# Mutating a minibinder against a sugar-phosphate isomerase

Target, an RpiB/LacA/LacB family sugar-phosphate isomerase from Bacillota: MRLVIGADFAGYPLKEVIKEHLIKSGYEVVDLGATEKDTDLPYYKVATAVAKKVQSKEVDKALLFCGTGAGMCIVANKFKGVYAVACEGIFTARQCGIINNANILTLGSRVVGSMNAIEMVENWLSVKFLEGKTPENQKFLTNALEEVEKIETGNFK

Starting minibinder, 89 residues: SEEEAKAKLKRILRMFRMMFEMLMSYGPDSPEYKAIARMMAAYLQNNKGYFDPEAQAMIDEIYEKYKKGSPEVADLAEKLLKKYEEYFQ

In silico complex, binder last:
Amino acid sequence: MRLVIGADFAGYPLKEVIKEHLIKSGYEVVDLGATEKDTDLPYYKVATAVAKKVQSKEVDKALLFCGTGAGMCIVANKFKGVYAVACEGIFTARQCGIINNANILTLGSRVVGSMNAIEMVENWLSVKFLEGKTPENQKFLTNALEEVEKIETGNFK
Amino acid sequence: SEEEAKAKLKRILRMFRMMFEMLMSYGPDSPEYKAIARMMAAYLQNNKGYFDPEAQAMIDEIYEKYKKGSPEVADLAEKLLKKYEEYFQ
Repeated sequence: MRLVIGADFAGYPLKEVIKEHLIKSGYEVVDLGATEKDTDLPYYKVATAVAKKVQSKEVDKALLFCGTGAGMCIVANKFKGVYAVACEGIFTARQCGIINNANILTLGSRVVGSMNAIEMVENWLSVKFLEGKTPENQKFLTNALEEVEKIETGNFK
Repeated sequence: SEEEAKAKLKRILRMFRMMFEMLMSYGPDSPEYKAIARMMAAYLQNNKGYFDPEAQAMIDEIYEKYKKGSPEVADLAEKLLKKYEEYFQ
């Protein structure tokens, strides 16, 4: 699986720990910064670059890191077809993949320690939309996501 | 120009201080500390030419200590910041 990742200055250390983990786990990782060569990369530029990769379907999933995860999440969700979730725990990381088809997970380096972040990312990457749901619940959740898409289309031109 | 070089050094020093402050917010055995130390050492090396010769030697030593995983990296970085402390008024 190929993943895109990005961070601002505050998220950089957590991004590097997660990047190393993902590469060791066999993922192909495209890192859009910040890097040691481009350390002054603001969250809104990084989030934009990453969100475009997801929106264009170049990759199915991506990770964004900043101080809290909030700014990355806000920016990413300005892009049609991008459903980013700022996560602080393993349960939400897993469930947002199953229930909400989240395609970007955002994490805060000041909020989540690297050991918990690894568990969150692994759980999110291990699940698929609708996994383990009955056919009835799958239809309900699919319809719910379609309503979210209608809200998006109606509010963003 | 000399004015442009001084302005650039000031920006470099501000970023360096931010990296040092972030470094000190993590335990030295943490993987985050190692990542920040790498970033800081590389950043200083990439901008070494804006510093005076004494500072350039300190930057080289910071890089060598980082590569060895030495605990002295933080102390050397602090000394370099103190050498230029008037830039942080």

The target site comprises helical residues F9, A10, Y12, P13, L14, E16, V17 and S114, the A34–D40 loop, and loop residues S109 and G113. Initially, methionines from the binder's first two helices surround target F9, while binder E32 hydrogen-bonds to target S114 and binder R38 pairs with target E16.

All structures and binding changes are computed, not measured, and reflect how a structure prediction model rates each interface. Each step mutates the binder's best version so far, the incumbent.

## Step 1: Y26M + M39Y

Y26M + M39Y scores below the starting design, which remains the incumbent. In a binder loop, M26 meets target P13 more closely than tyrosine did. On helix 2, Y39 trades target E36 for A34 and T35 and hydrogen-bonds to the target T39 backbone. Helix 1 loses contact with target T39 and D40, but neither mutation can be singled out.

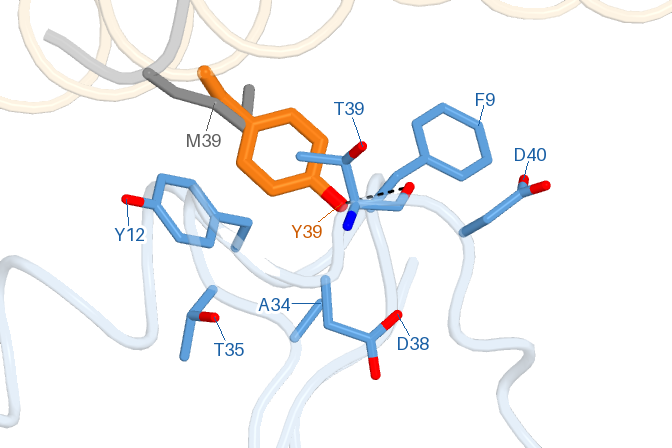
M39Y beside target F9, Y12, A34, T35 and T39, with the old side chain gray, the new one orange and target residues blue. The close-ups each come from a single predicted structure, whose polar contacts are dashed; the text follows the consensus of the predictions, so the two can differ.

## Step 2: M39F + L80M

With M39F + L80M, predicted affinity increases, and both are carried forward. F39 keeps methionine's contacts with target F9, Y12 and T39 and exchanges E36 for A34 and T35. Position 80, on helix 4, makes no lasting target contact. A plain ring among aromatic neighbors is thus the likelier cause, though it is not tested alone.

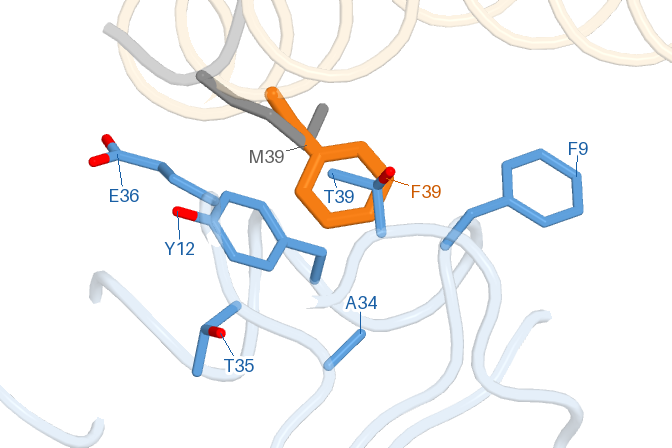
M39F with target F9, Y12, A34, T35, E36 and T39.

## Step 3: V73F

V73F scores level with the incumbent and is not retained. Neither side chain engages the target from this helix 4 position.

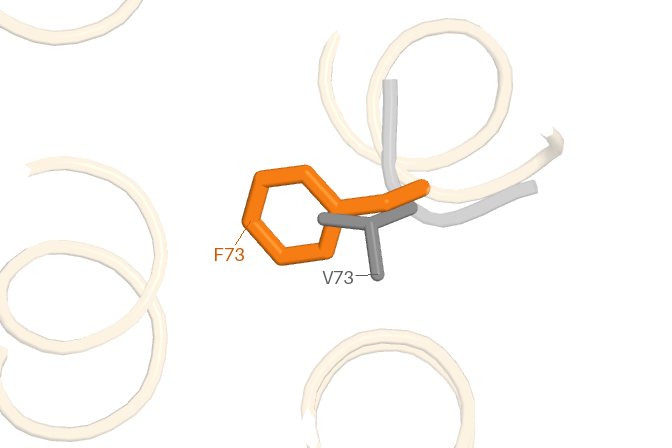
V73F, with no target residue near enough to draw.

## Step 4: M22V + A35M

M22V + A35M is predicted to destabilize the complex strongly and is discarded. On helix 1, V22 touches target F9 instead of A10 and P13. On helix 2, M35 loses alanine's contact with target E16, and binder P31 and E32 leave target V17. Shortening one side chain while enlarging the other may spoil the fit around target P13.

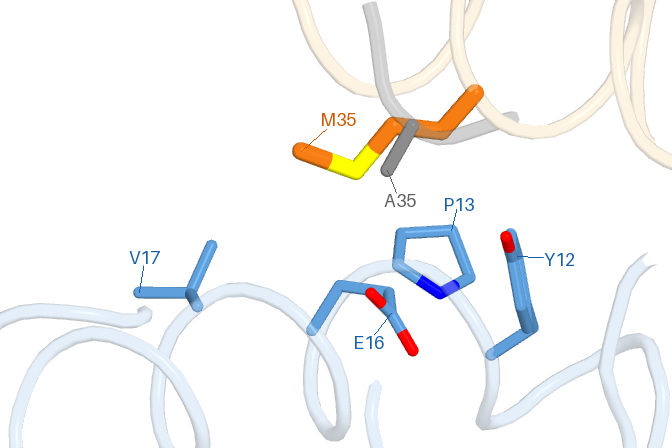
A35M with target Y12, P13, E16 and V17.

## Step 5: N46Y

N46Y scores below the incumbent and is dropped. From helix 2, asparagine hydrogen-bonds to target T39 and the backbone of target E36. Tyrosine makes no stable contact, suggesting that this loop needs the compact amide.

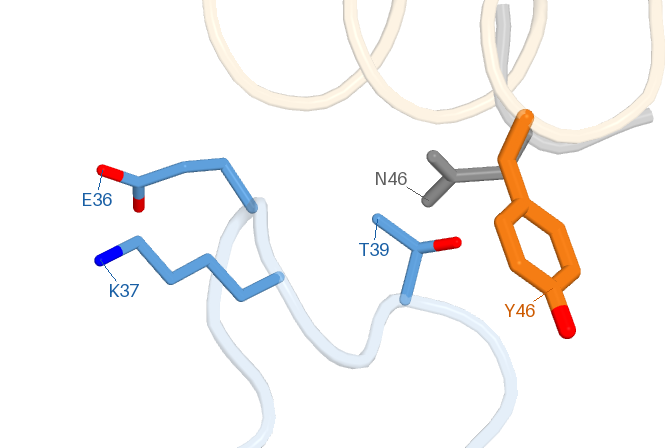
N46Y near target E36, K37 and T39.

## Step 6: F39L + N46E

Predicted affinity decreases with F39L + N46E, so the incumbent stands. L39 picks up target E36 but loses the ring's contacts with F9, A34 and T35. E46 gives up asparagine's hydrogen bonds; a carboxylate cannot donate one and may be repelled by the acidic loop. Either mutation could be responsible.

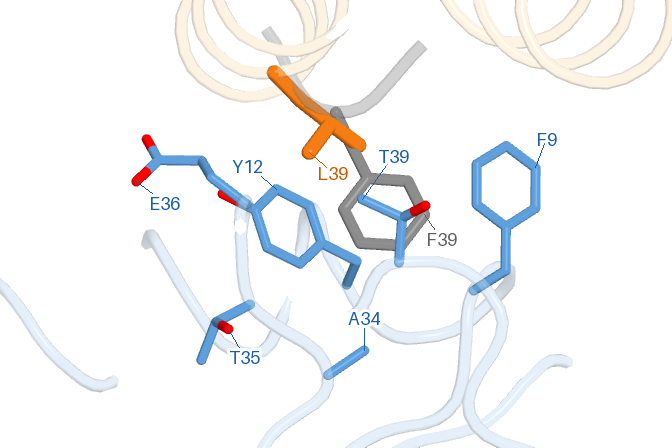
F39L with target F9, Y12, A34, T35, E36 and T39.

## Step 7: N46F

N46F scores far below the incumbent and is rejected. The hydrogen bonds to target E36 and T39 vanish again, and the ring finds no replacement contact. The contacts do not explain why it fares worse than tyrosine.

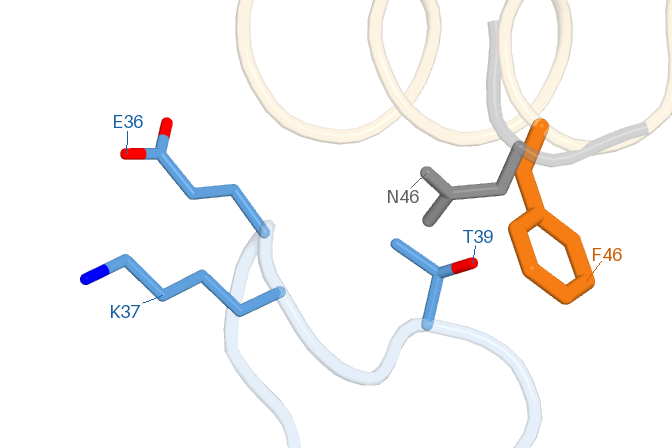
N46F near target E36, K37 and T39.

## Step 8: M15E

M15E leaves predicted affinity about unchanged and is not adopted. Like methionine, glutamate rests against target F9 from helix 1, perhaps through its aliphatic stem.

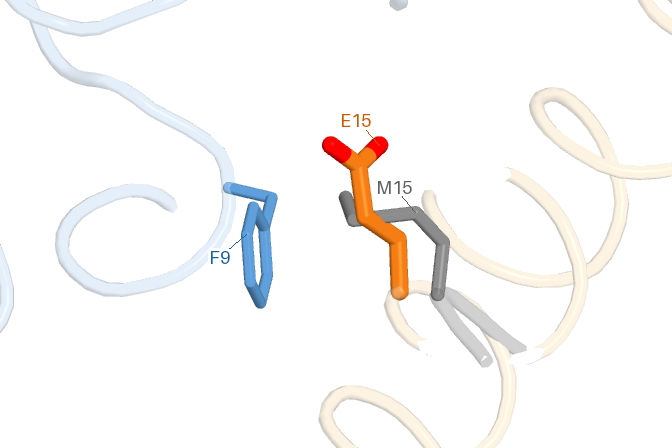
M15E beside target F9.

## Step 9: M19I + A42Y

M19I + A42Y is predicted to destabilize the complex and is set aside. I19 on helix 1 still touches target F9, and Y42 on helix 2 still touches target E36. However, binder A35 loses target Y12 and P13, and binder M22 moves from target A10 to F9. The bulky tyrosine may displace the binder, although I19 could also contribute.

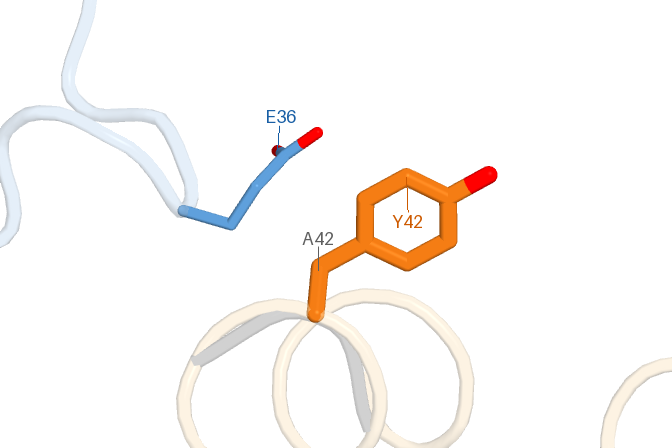
A42Y near target E36, with the old binder laid onto the new pose.

## Step 10: I36A

I36A scores above the incumbent and replaces it. Alanine preserves this helix 2 position's contact with target P13. Binder E32 gains a hydrogen bond to the target S114 backbone and binder M22 reaches target R110, while binder A35 loses target Y12. Removing branched bulk plausibly lets the helix settle better over the proline.

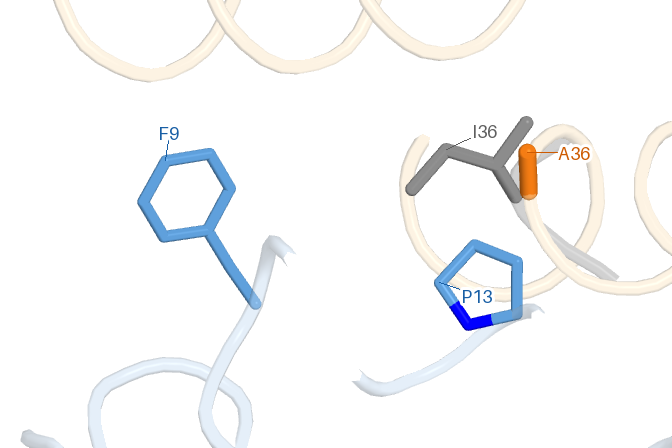
I36A with target F9 and P13.

## Step 11: A35V + Y66F

Predicted affinity decreases sharply for A35V + Y66F, and neither is kept. V35 adds target Y12 to alanine's partners P13 and E16, but binder R38 loses its hydrogen bond to that tyrosine. Position 66, on helix 3, stays out of the interface. Together with step 4, this suggests little room at 35, although both tests involve a second mutation.

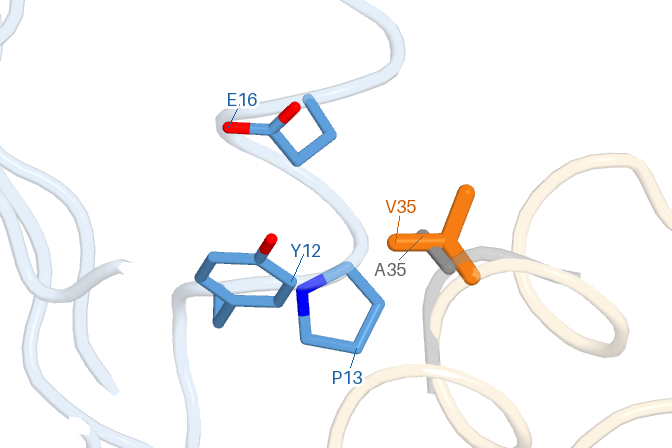
A35V with target Y12, P13 and E16.

## Step 12: M22Q + N47H

M22Q + N47H is predicted to stabilize the complex and becomes the incumbent. Q22 keeps target A10, exchanges R110 for P13, and hydrogen-bonds to the target F9 backbone, which methionine's side chain did not. On helix 2, H47 hydrogen-bonds to target D40, where asparagine had no consistent partner. Either new bond, or both, could account for the gain.

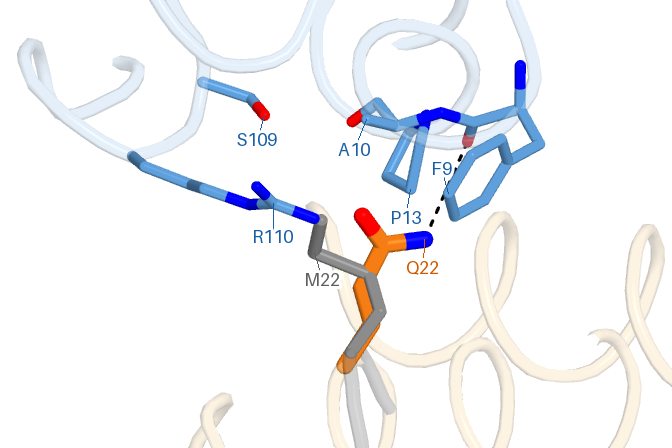
M22Q with target F9, A10, P13, S109 and R110.

## Step 13: P31W + R38N

P31W + R38N scores far below the incumbent and is discarded. W31, in the loop before helix 2, keeps proline's contact with target V17. N38 hydrogen-bonds to target Y12 and E36 but forfeits arginine's salt bridges to E16 and E36. Binder E32 and A36 also leave target P13, and E32 loses its bond to the target S114 backbone, suggesting a disturbed start to the helix.

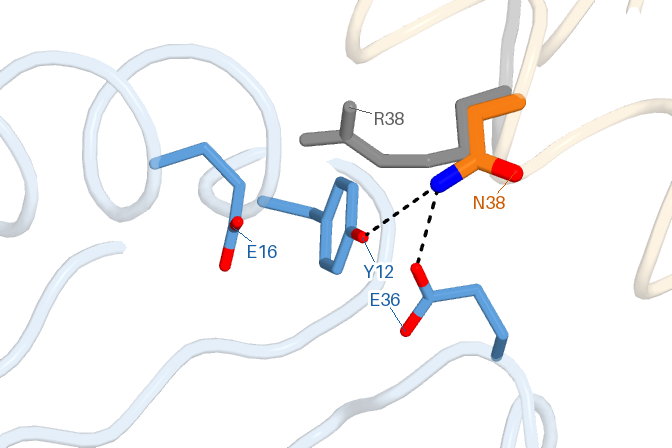
R38N with target Y12, E16 and E36.

## Step 14: E32I + A42K

E32I + A42K decreases predicted affinity and is not carried forward. I32 lies against target P13, L14 and V17 but cannot form glutamate's hydrogen bonds to S114, and binder P31 loses target V17. K42 touches target E36, as alanine did, without forming a salt bridge. The lost hydrogen bonds are a plausible cause, though lysine's bulk may matter too.

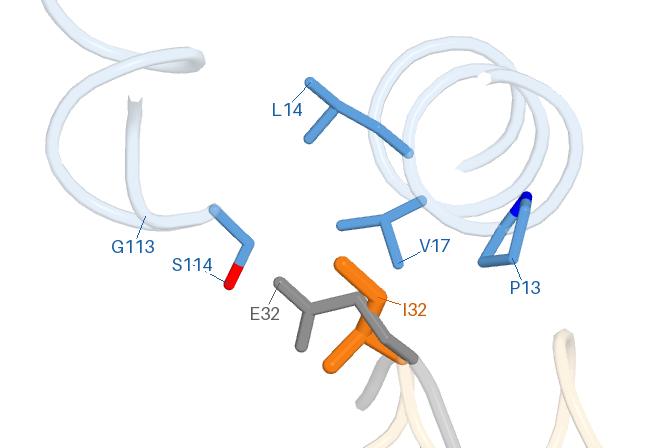
E32I with target P13, L14, V17, G113 and S114.

## Step 15: M15F + Y63R

M15F + Y63R scores on a par with the incumbent, which stays. F15 maintains the contact with target F9, while R63 on helix 3 loses only tyrosine's marginal contact with target E36. Position 15 again appears tolerant.

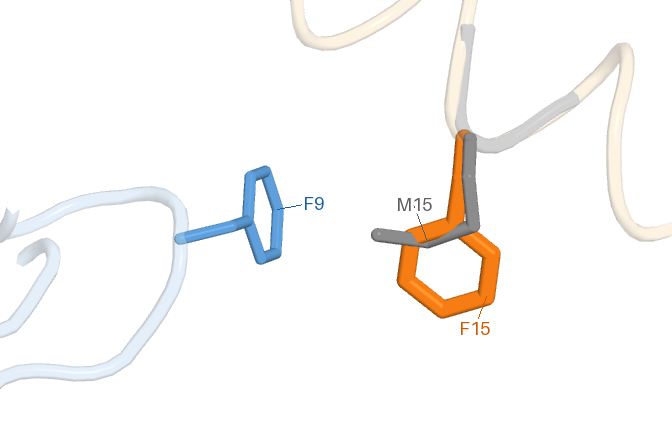
M15F beside target F9.

## Step 16: P31S + F39R

P31S + F39R is predicted to destabilize the complex severely and is rejected. The binder adopts a different pose, with S31 away from target V17. R39 abandons the ring's partners, target F9, Y12, A34 and T39, to touch E16 and form a salt bridge with E20. A charge probably suits the aromatic patch poorly, and losing proline may also loosen the binder loop.

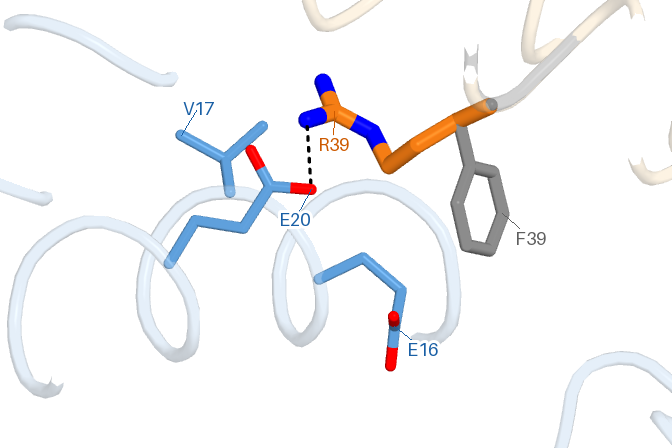
F39R with target E16, V17 and E20, with the old binder laid onto the new pose.

## Step 17: R38N

R38N alone makes no appreciable difference to predicted affinity, and arginine is retained. Asparagine only grazes target E36, so the salt bridges and the hydrogen bond to target Y12 appear dispensable. The large loss in step 13 therefore points to P31W, alone or in combination with R38N.

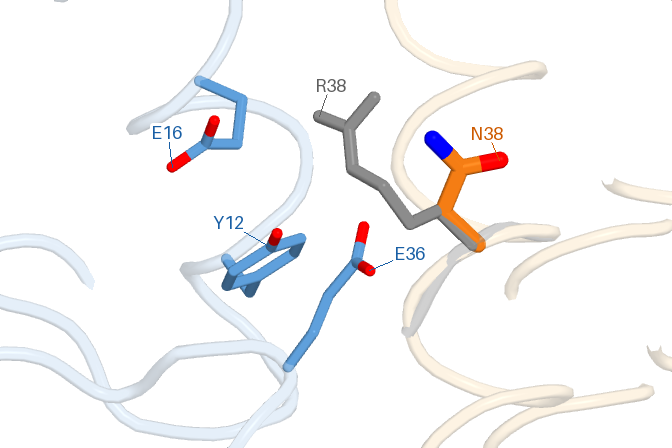
R38N with target Y12, E16 and E36.

## Step 18: M15L + N46L

M15L + N46L scores below the incumbent and is dropped. L15 still meets target F9, but L46 replaces asparagine's hydrogen bonds with glancing contacts at target T39 and D40. Binder E32 and R38 also lose bonds to the target S114 backbone and E36, respectively. Given the earlier tolerance at 15, N46L is the likelier cause.

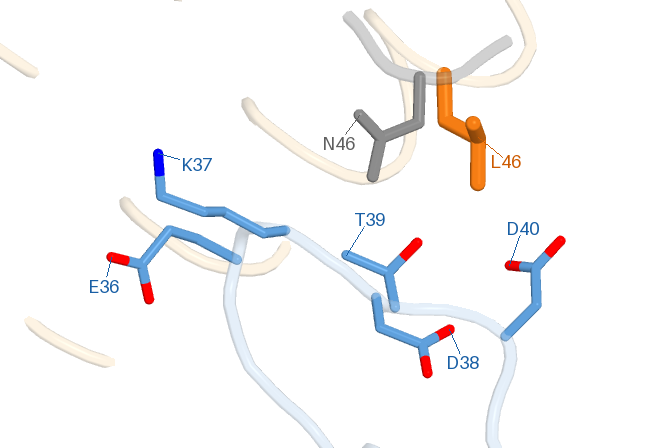
N46L near target E36, K37, D38, T39 and D40.

## The final design

The best design comes from step 12 and carries M22Q + I36A + M39F + N47H + L80M. It scores far above the start, with a confidently predicted interface.

Final sequence: SEEEAKAKLKRILRMFRMMFEQLMSYGPDSPEYKAAARFMAAYLQNHKGYFDPEAQAMIDEIYEKYKKGSPEVADLAEKMLKKYEEYFQ

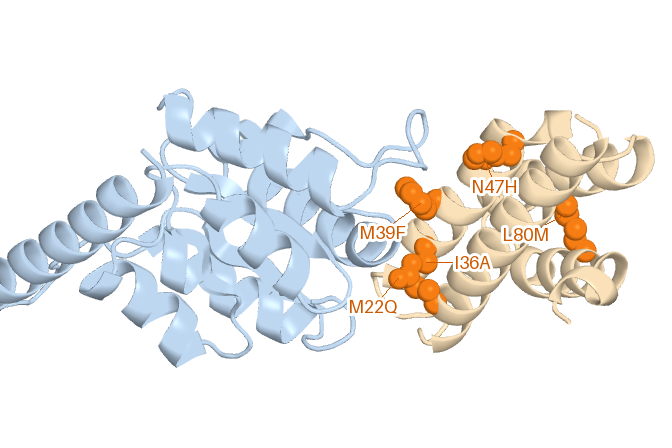
The final complex, target pale blue and binder pale orange, with side chains that differ from the start as orange spheres.

## What the target wants

The predictions favor a nonpolar center bordered by hydrogen bonds. Phenylalanine at binder position 39 sits against target F9 and Y12, with binder methionines also covering F9. Small residues suit the surface over target P13: alanine beats isoleucine at 36, and both variants enlarging 35 do much worse. Binder P31 appears worth keeping against target V17.

Among the binder's polar residues, the clearest preference is for N46, bonded to target E36 and T39. The predictions also favor E32 facing target S114, Q22 facing the target F9 backbone and H47 facing target D40, though each is tested only in a pair. Binder positions 15, 38 and 73 tolerate the replacements tried.

The predictions argue against aromatic residues at 46 and, less directly, against leucine or glutamate there, bulk at 31, 35 or 42, arginine at 39, and trading the hydrogen bonds at 32 for nonpolar contact.